# Tuning a helical minibinder against a class I glutamine amidotransferase

Target, a class I glutamine amidotransferase or one domain of it: MSLRVCILETDILRPELVDQYQGYGQMFQRLFSQQPIAAEFIVYNVMQGDYPADSEVFDAYLVTGSKADSFATDPWIETLKAYLLNRYERGDKLLGICFGHQLLALLLGGKSERASQGWGVGIHNYQLAAKAPWMSPVVEELTLLISHQDQVTALPENATVIASSDFCPFAAYHINDQVLCFQGHPEFIHDYSRALLDIRQLNLGEQIYRQGVASLAHDHHGVTVAEWMMRFVAHKPQVA

Starting binder, 74 residues long: MTLDEKIAFDENELRGFVRFMPVIRMLLARLAASGDNSDAAQERRAMLERILASLKQQYVMVSARLARRRAARQ

Predicted starting complex, target first:
Amino acid sequence: MSLRVCILETDILRPELVDQYQGYGQMFQRLFSQQPIAAEFIVYNVMQGDYPADSEVFDAYLVTGSKADSFATDPWIETLKAYLLNRYERGDKLLGICFGHQLLALLLGGKSERASQGWGVGIHNYQLAAKAPWMSPVVEELTLLISHQDQVTALPENATVIASSDFCPFAAYHINDQVLCFQGHPEFIHDYSRALLDIRQLNLGEQIYRQGVASLAHDHHGVTVAEWMMRFVAHKPQVA
Amino acid sequence: MTLDEKIAFDENELRGFVRFMPVIRMLLARLAASGDNSDAAQERRAMLERILASLKQQYVMVSARLARRRAARQ
């Protein structure tokens, strides 16, 4: 049987990008469609209160990116926290990207806040700080497309750092075989990131904009991270 | 959003609050029954209590808003 992954969509794309990219759910489906491990993805818009029925069975739950701050208290965010805490306490596998990375850290004992470092955009490079059975293929350093103003500033006590840089010390982390999170966006591609940079040019300022655009000359490990994520979902801890 | 869409949104939010407040109460009860007095457990309890209070407050606010919106429809 193929894996079943619940995508908890936490934003809609900008109007300029919706026609081409549709949504975060579709972007993740395109990313994962070429992975060797087969999976089915079911998308729920949690901003509208849409959640799986209790009878539905999923191998993992993925929280997407959002323009919202992970530390906000909007009603849909408070409901999402309740849902995720329940899934965590059941032992379900959780994946978090950007907003989801920050929300899960905050929810599980860490801290997320507006970063004094400011906007991170373009392709960023990280040093790997840990290994796990599902981190295959192996890379020497990790690169990802990013777009964020907030960061995790403290990890939960039981979390392990996977990827780090001076700009973003907690760029990826995991909690045992249950939680895996990335600040960067494996579902982004160069063209999407370039379009987003262009739309935000005035807000970013010219220096950050030019640096972000220049960084797009390099490749990124979005596909590698997607393979890690699917191996993570398929990985069964060896417990009796 | 149209008035009908706003009403549907409010109705859906209220269903969520009704669905998830008992889940939070269950998680609090399990935490209490565990006997875990660690700092992590205390922080988890405080967070669950804050979320429960928030959902209760939101339930009252959204219910009142929904009543006003329903009264405004025709």
């Amino acid at each position: 049987m193929s894996l079943r992954v619940c995508i908890l969509e936490t934003d809609i794309l900008r109007p300029e990008l919706v026609d081409q990219y549709q949504g975060y759910g579709q972007m993740f489906q395109r990313l994962f469609s070429q992975q060797p491990i087969a999976a089915e993805f079911i998308v729920y818009n949690v901003m509208q209160g849409d959640y799986p029925a209790d009878s539905e069975v999923f191998d993992a739950y993925l929280v997407t990116g959002s323009k919202a701050d992970s530390f906000a208290t909007d009603p849909w965010i408070e409901t999402l926290k309740a849902y995720l805490l329940n899934r965590y306490e059941r032992g379900d596998k959780l994946l978090g990207i950007c907003f989801g990375h920050q929300l899960l850290a905050l929810l599980l004992g860490g801290k997320s806040e507006r970063a004094s470092q400011g906007w991170g955009v373009g392709i960023h490079n990280y040093q790997l700080a840990a290994k796990a059975p599902w981190m295959s293929p192996v890379v020497e350093e990790l690169t990802l497309l990013i777009s964020h103003q907030d960061q995790v500033t403290a990890l939960p006590e039981n979390a392990t750092v996977i990827a780090s840089s001076d700009f973003c010390p907690f760029a990826a982390y995991h909690i045992n075989d249950q939680v895996l999170c990335f600040q960067g966006h494996p579902e982004f591609i160069h063209d999407y990131s370039r379009a987003l940079l262009d739309i935000r040019q005035l807000n970013l300022g010219e220096q950050i904009y030019r640096q972000g655009v220049a960084s797009l000359a390099h490749d990124h490990h979005g596909v590698t991270v997607a393979e890690w994520m699917m191996r993570f979902v398929a990985h069964k801890p060896q417990v009796a | 959003m149209t008035l009908d869409e706003k009403i549907a949104f409010d109705e859906n939010e209220l269903r969520g609050f009704v669905r998830f407040m008992p889940v939070i109460r269950m998680l609090l009860a399990r935490l209490a029954a565990s006997g875990d007095n660690s700092d992590a457990a205390q922080e988890r309890r405080a967070m669950l209590e804050r979320i429960l209070a928030s959902l209760k407050q939101q339930y009252v606010m959204v219910s009142a808003r929904l009543a006003r919106r329903r009264a405004a429809r025709q």

The site combined a target loop, running from Gln48 to Asp54, with a helical surface spanning Pro75 to Glu89 and including Leu107. The binder's first helix reached both parts, while its second lay against the helical surface. Hydrophobic side chains covered the target's Ala82 and Leu85, and arginines paired with its Asp54, Glu78 and Glu89.

All structures and binding outcomes here were computed, not measured. Each mutant was made from, and compared with, the best design up to that point, called the parent.

## The first helix along the target loop

With glutamate 13 changed to glutamine, the binder matched the parent in predicted binding. Glu13 had only grazed the target's Pro75, and Gln13 brushed its Met47, Gln48, Gly49 and Pro75 just as lightly. The substitution removed a charge while preserving size, and that charge apparently mattered little. It was not kept.

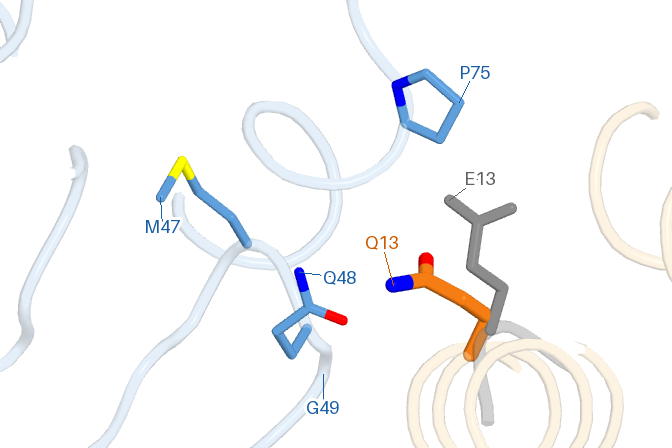
Glutamate 13 (gray) to glutamine (orange), with target residues Met47, Gln48, Gly49 and Pro75 in blue. The close-ups each come from a single predicted structure, whose polar contacts are dashed; the discussion ignores those that don't recur across predictions.

For the asparagine 12 to histidine mutant, the interface was predicted to bind worse. Asn12 had hydrogen-bonded to the backbone of the target's Gln48, whereas His12 bonded to its Asp50. A backbone partner demands precise geometry, which the small amide may have met more easily than the ring. The new bond seemed a poor exchange, and Asn12 stayed.

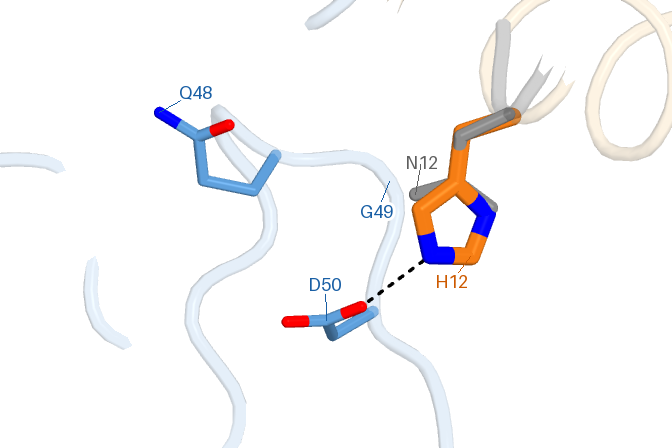
Asparagine 12 to histidine, beside target residues Gln48, Gly49 and Asp50.

With asparagine 12 changed to leucine and valine 23 to threonine, the modelled affinity fell. Leu12 rested against the target's Gln48, but its hydrocarbon side chain could not make the backbone hydrogen bond. Thr23 sat on the target's Asn86 as valine had, with a hydroxyl replacing a methyl group. The missing bond was a plausible cause, although either substitution could have contributed. Both were dropped.

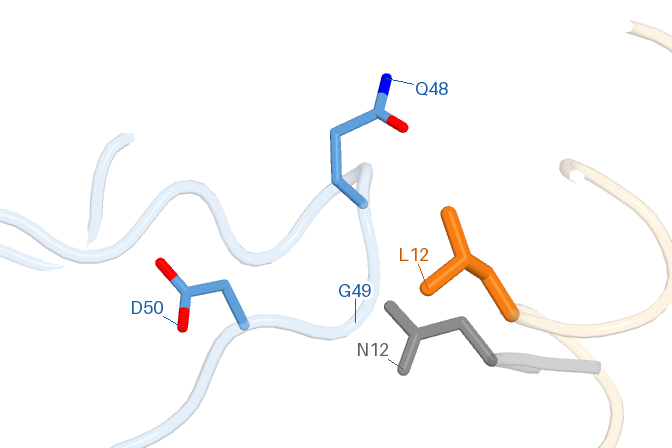
Asparagine 12 to leucine, beside target residues Gln48, Gly49 and Asp50.

## Both helices on the target's helical surface

With arginine 44 to histidine and arginine 50 to tryptophan in place, the binder was predicted to underperform the parent by a wide margin. Arg44 had leaned on the target's Leu85 and formed a salt bridge with Glu89. Arg50 had paired with the target's Glu78, despite the nearby positive charge of Lys81. The mutant could not be placed reliably, so its contacts were unknown. Losing long, positive side chains beside acidic residues may have been responsible, and both arginines were retained.

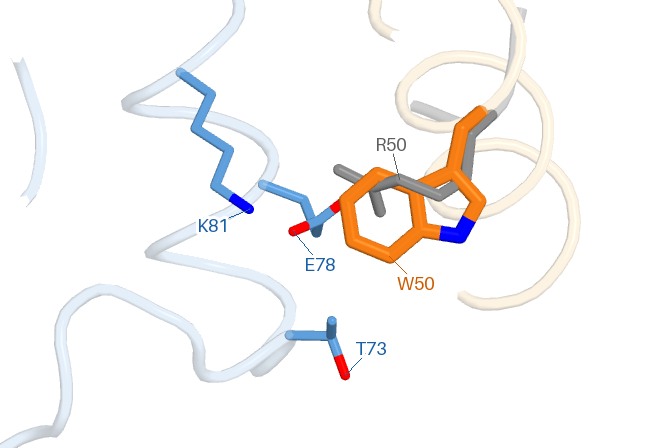
Arginine 50 to tryptophan, laid onto the parent's pose near target residues Thr73, Glu78 and Lys81.

For the valine 23 to leucine mutant, computed binding was weaker. Both side chains lay against the target's Asn86, so the contacts did not explain the difference. Perhaps the longer leucine fitted less comfortably than the compact valine, which remained.

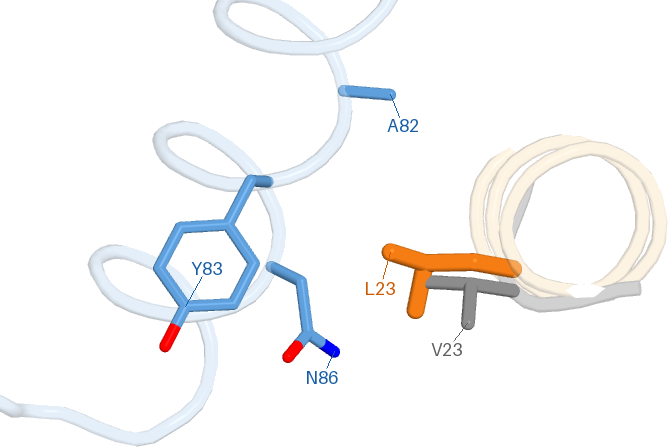
Valine 23 to leucine, with target residues Ala82, Tyr83 and Asn86.

With serine 54 changed to threonine, the predicted affinity rose sharply. Ser54 had scarcely reached the target's Glu78, but Thr54 settled against both Glu78 and Pro75. Threonine keeps serine's hydroxyl and adds a methyl group, which probably filled space beside the nonpolar proline ring.

The whole binder also shifted. Its Phe9 moved from the target's Gln48 to Gly49 and Asp50, its Asn12 switched backbone partners from Gln48 to Tyr51, and its Phe17 came away from Pro75. A small change on one helix had thus rearranged contacts on the other, and the gain may have reflected both effects. This mutant became the parent.

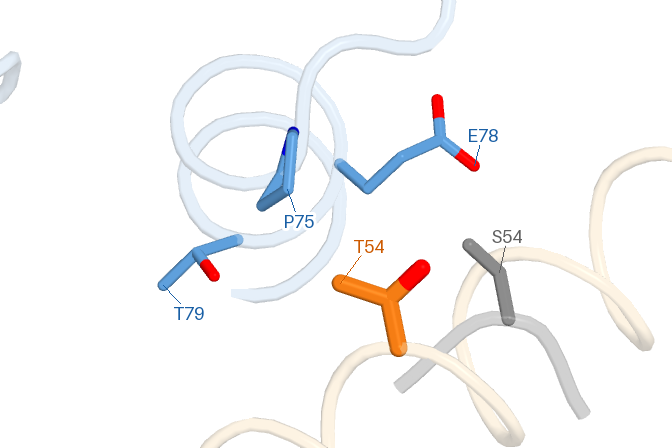
Serine 54 to threonine, with target residues Pro75, Glu78 and Thr79.

Carrying valine 23 to glutamate and arginine 44 to proline, the binder fell far short of the new parent in the predictions. Val23 had touched the target's Asn86 and Glu89, while Arg44, in this parent, had hydrogen-bonded to the backbone of the target's Leu107. No dependable binding arrangement emerged for the mutant. Glutamate could have been repelled by Glu89, and proline could both remove the hydrogen bond and distort the second helix. These effects were not separated, and the pair was discarded.

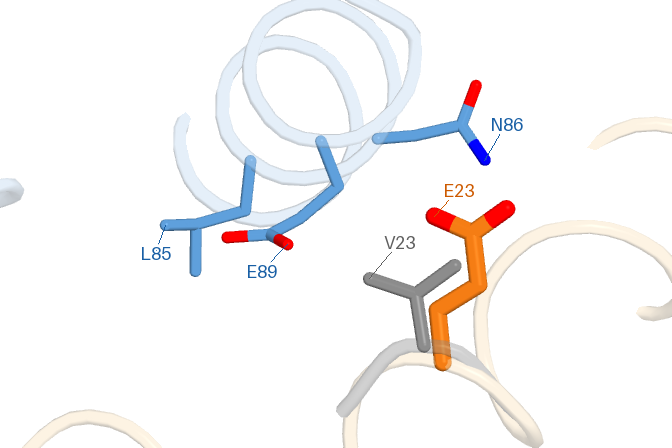
Valine 23 to glutamate, laid onto the parent's pose near target residues Leu85, Asn86 and Glu89.

## Around the target's Thr79 and Ala82

For the phenylalanine 17 to threonine mutant, the interface was expected to bind worse. Phe17 had only skimmed the target's Thr79, and Thr17 made no lasting contact. Elsewhere, the binder's Glu13 lost its packing against the target's Gly49. The aromatic ring may therefore have helped indirectly, by supporting neighbouring parts of the binder. Phe17 was kept.

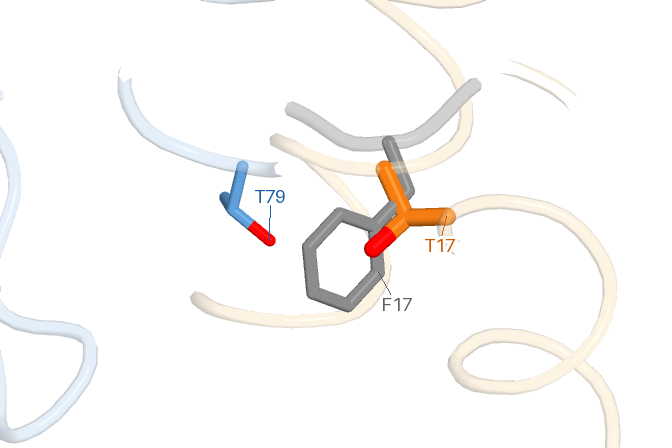
Phenylalanine 17 to threonine, near target residue Thr79.

With glutamate 43 changed to glutamine and glutamine 58 to glycine, the computed affinity stayed about where it was. Glu43 had brushed the target's Lys111, and Gln58 its Pro75 and Thr79, while neither replacement held a steady contact. The binder shifted, returning Phe9 and Asn12 to the target's Gln48, with Asn12 also resting on Gly49. Asn12 had exchanged its bond to the Tyr51 backbone for one to the Gln48 backbone, suggesting that the loop could be held in either way. The parent was unchanged.

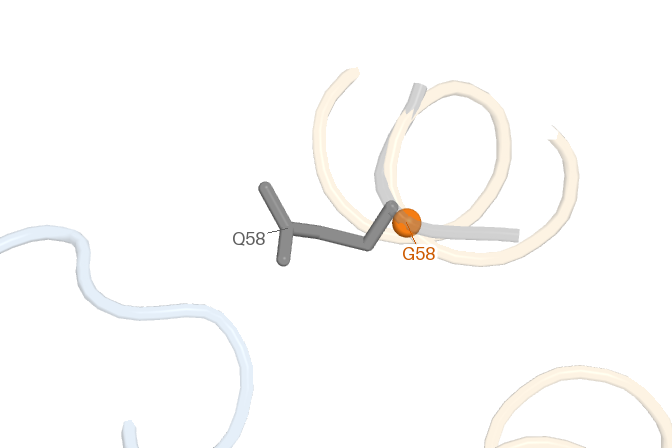
Glutamine 58 to glycine, with the parent laid onto the mutant's pose and no target residue close enough to draw.

With isoleucine 24 to tyrosine and threonine 54 to asparagine in place, the binder was modelled as far weaker than the parent. Ile24 had covered the target's Ala82 and Leu85, and Thr54 its Pro75 and Glu78. The mutant's placement was too uncertain to interpret. Tyrosine may have been too bulky for the hydrophobic patch, and asparagine lacked threonine's methyl group, but the loss could not be assigned to either alone. Neither was carried forward.

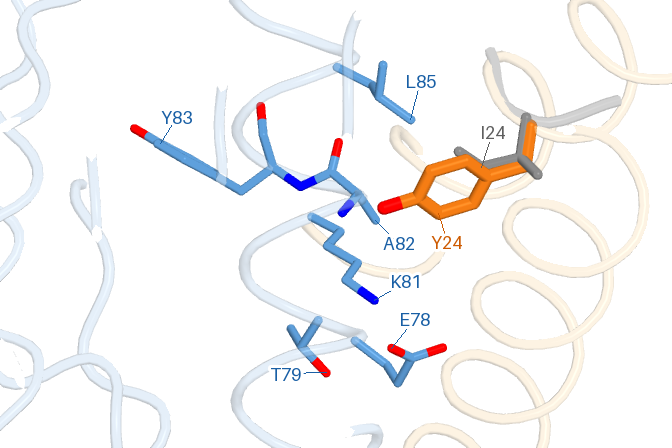
Isoleucine 24 to tyrosine, laid onto the parent's pose among target residues including Lys81, Ala82, Tyr83 and Leu85.

## Between the target's Asp54 and Asn86

For the mutant combining arginine 19 to aspartate with phenylalanine 20 to asparagine, the interface was predicted to bind better. Arg19 had formed a salt bridge with the target's Asp54 but also sat near its positively charged Arg87. Asp19 avoided that pairing, although it now faced a like charge in Asp54. Meanwhile, the binder's Arg15 took over the packing and salt bridge with Asp54.

Next door, Phe20 had lain across the target's Ala82, Tyr83 and Asn86. The smaller Asn20 still touched Ala82 and added a hydrogen bond to Asn86. That bond, the relief near Arg87 and the recruitment of Arg15 could each have helped, but neither substitution was tested alone. Both joined Thr54 in the new parent.

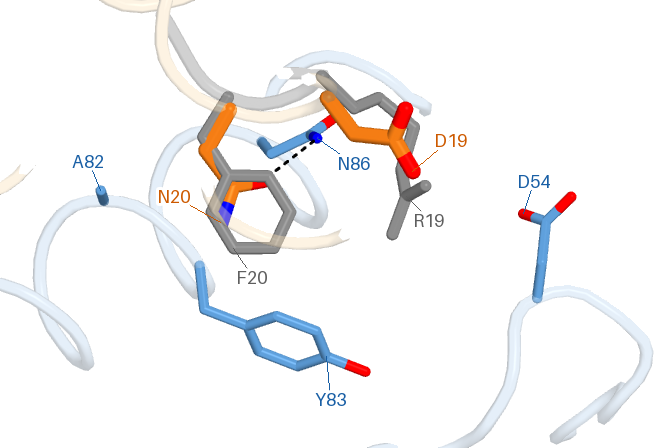
Arginine 19 to aspartate and phenylalanine 20 to asparagine, with target residues Asp54, Ala82, Tyr83 and Asn86.

With arginine 15 changed to lysine, the modelled affinity held roughly steady. Lys15 preserved the packing and salt bridge with the target's Asp54 but lacked arginine's hydrogen bond to the backbone of Pro52. That bond appeared dispensable. With no gain from the exchange, Arg15 stayed.

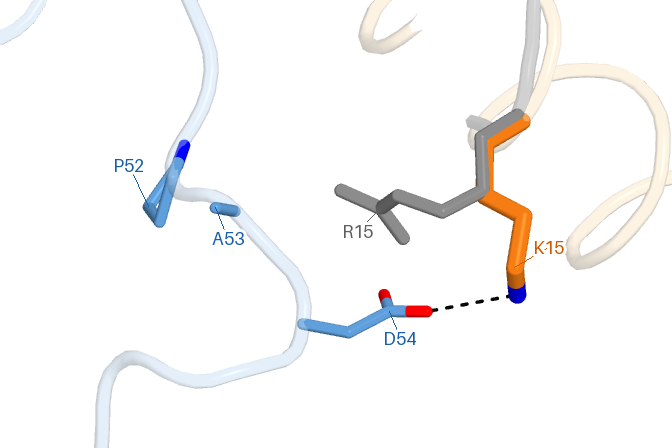
Arginine 15 to lysine, beside target residues Pro52, Ala53 and Asp54.

## Along the target helix from Thr79 to Glu89

With leucine 55 to phenylalanine in place, the binder underperformed the parent in predicted binding. Both residues rested on the target's Thr79 and Ala82. However, the binder's Ile51 lost its packing against Ala82, and its Glu13 came away from the target's Gly49. The larger, more rigid ring probably kept its own contacts at the expense of others, and Leu55 was retained.

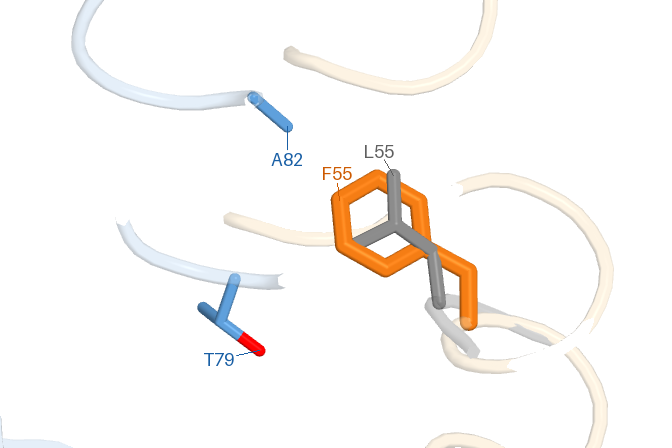
Leucine 55 to phenylalanine, with target residues Thr79 and Ala82.

For the mutant pairing arginine 15 to asparagine with leucine 27 to phenylalanine, computed binding was essentially no different. Asn15 only grazed the target's Asp54, giving up the salt bridge and the bond to Pro52. Phe27 remained on the target's Leu85 but no longer met Glu89 as leucine had. Either these contacts contributed little or the substitutions offset each other. The parent stood.

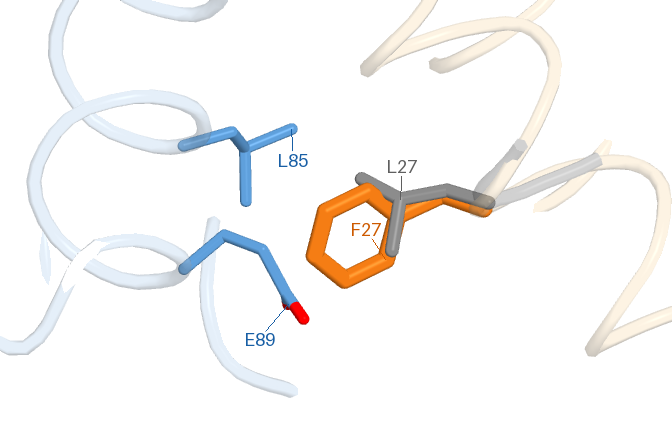
Leucine 27 to phenylalanine, with target residues Leu85 and Glu89.

With leucine 27 changed to proline, the predicted affinity remained about the same. Pro27 kept no steady hold on the target's Leu85 or Glu89, and Glu89 also lost its packing with the binder's Met26 and its salt bridge with Arg30. In return, the binder's Val23 reached Leu85 and its Ile51 reached the target's Glu78. Proline usually disrupts helices, so this tolerance suggested that the new packing compensated or that this stretch contributed only modestly. The substitution was not adopted.

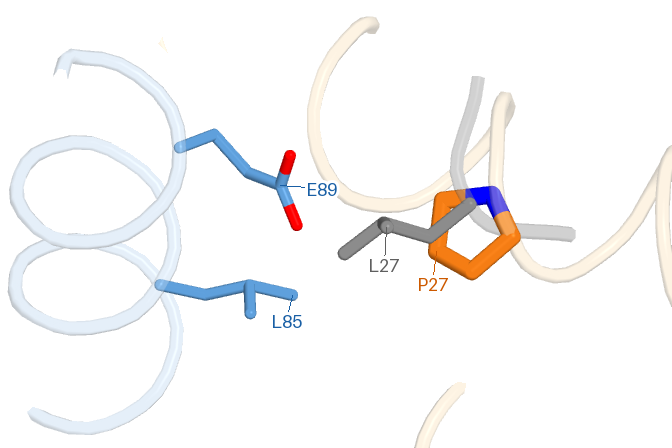
Leucine 27 to proline, with target residues Leu85 and Glu89.

## The backbone of the target loop

With asparagine 12 to lysine in place, the binder was predicted to match the parent. Lys12 kept the hydrogen bond to the backbone of the target's Tyr51, added a salt bridge with Asp50 and lay against Ala53. The binder's Arg15, however, lost its packing and salt bridge with the target's Asp54, possibly cancelling any benefit. Unlike histidine and leucine in the earlier parent, lysine preserved a backbone bond, which supported the idea that this bond mattered. Asn12 remained.

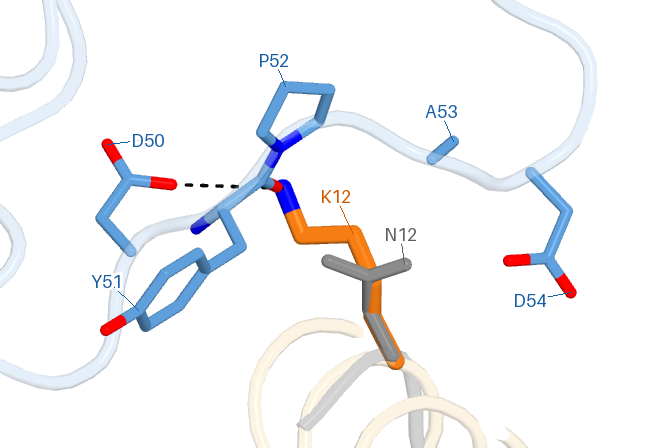
Asparagine 12 to lysine, beside target residues Asp50, Tyr51, Pro52, Ala53 and Asp54.

For the glutamate 13 to asparagine mutant, the modelled interface bound about as well as before. Glu13 had rested on the target's Gly49, whereas Asn13 hydrogen-bonded to that residue's backbone. The binder's Arg15 also stopped packing against the target's Asp54. A new hydrogen bond often merely replaces one to water, which may explain why this one brought no clear advantage. Glu13 was kept.

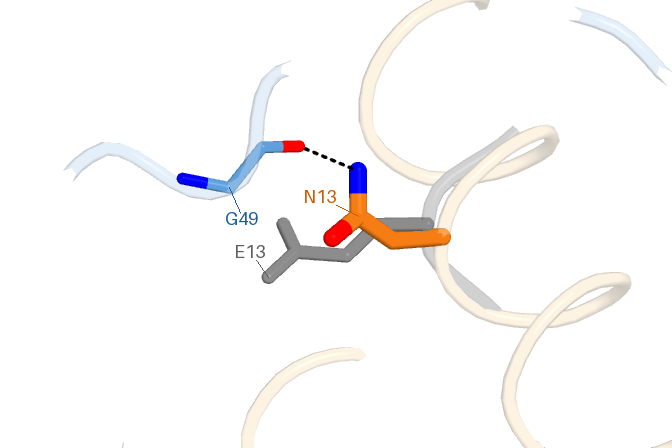
Glutamate 13 to asparagine, beside target residue Gly49.

## The interface as a whole

The best design carried serine 54 to threonine, arginine 19 to aspartate and phenylalanine 20 to asparagine. It was predicted to bind far better than the starting binder, and its interface was modelled with confidence.

Best design: MTLDEKIAFDENELRGFVDNMPVIRMLLARLAASGDNSDAAQERRAMLERILATLKQQYVMVSARLARRRAARQ

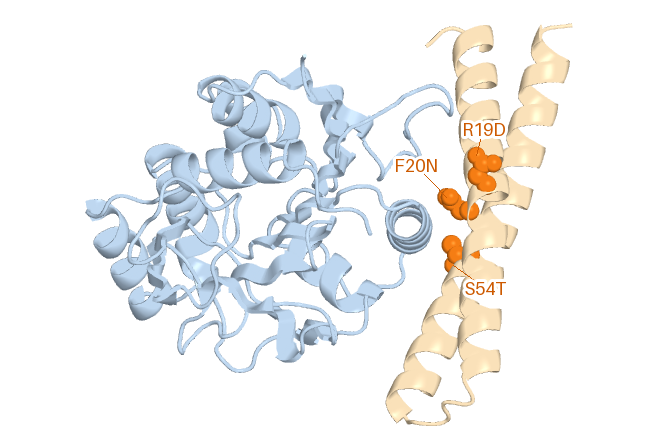
The whole final complex, with the target in pale blue, the binder in pale orange and the side chains that differ from the start as orange spheres.

On the target's helical surface, the predictions favored closely fitting side chains of modest size. The clearest case was threonine at binder position 54, against the target's Pro75 and Glu78. Valine was preferred to leucine at position 23, and leucine to phenylalanine at 55. The binder's Ile24, Met47 and Ile51 extended the nonpolar cover over the target's Ala82, Leu85 and Leu107, and its Phe17 was worth keeping despite little direct contact.

Among polar contacts, the predictions favored a residue at position 12 able to hydrogen-bond to the target loop's backbone, as asparagine and lysine did. The binder's Asp19 and Asn20 were favored as a pair, with Asn20 bonding to the target's Asn86. Its Arg44 and Arg50 engaged the target's Leu107 backbone and Glu78, although the evidence for them came only from double mutants. Binder positions 13, 15, 27, 43 and 58 tolerated the substitutions tried.

The predictions argued against extra bulk at positions 23 and 55 and against giving up the backbone bond at 12. They weighed most heavily against three combinations: histidine 44 with tryptophan 50, glutamate 23 with proline 44, and tyrosine 24 with asparagine 54.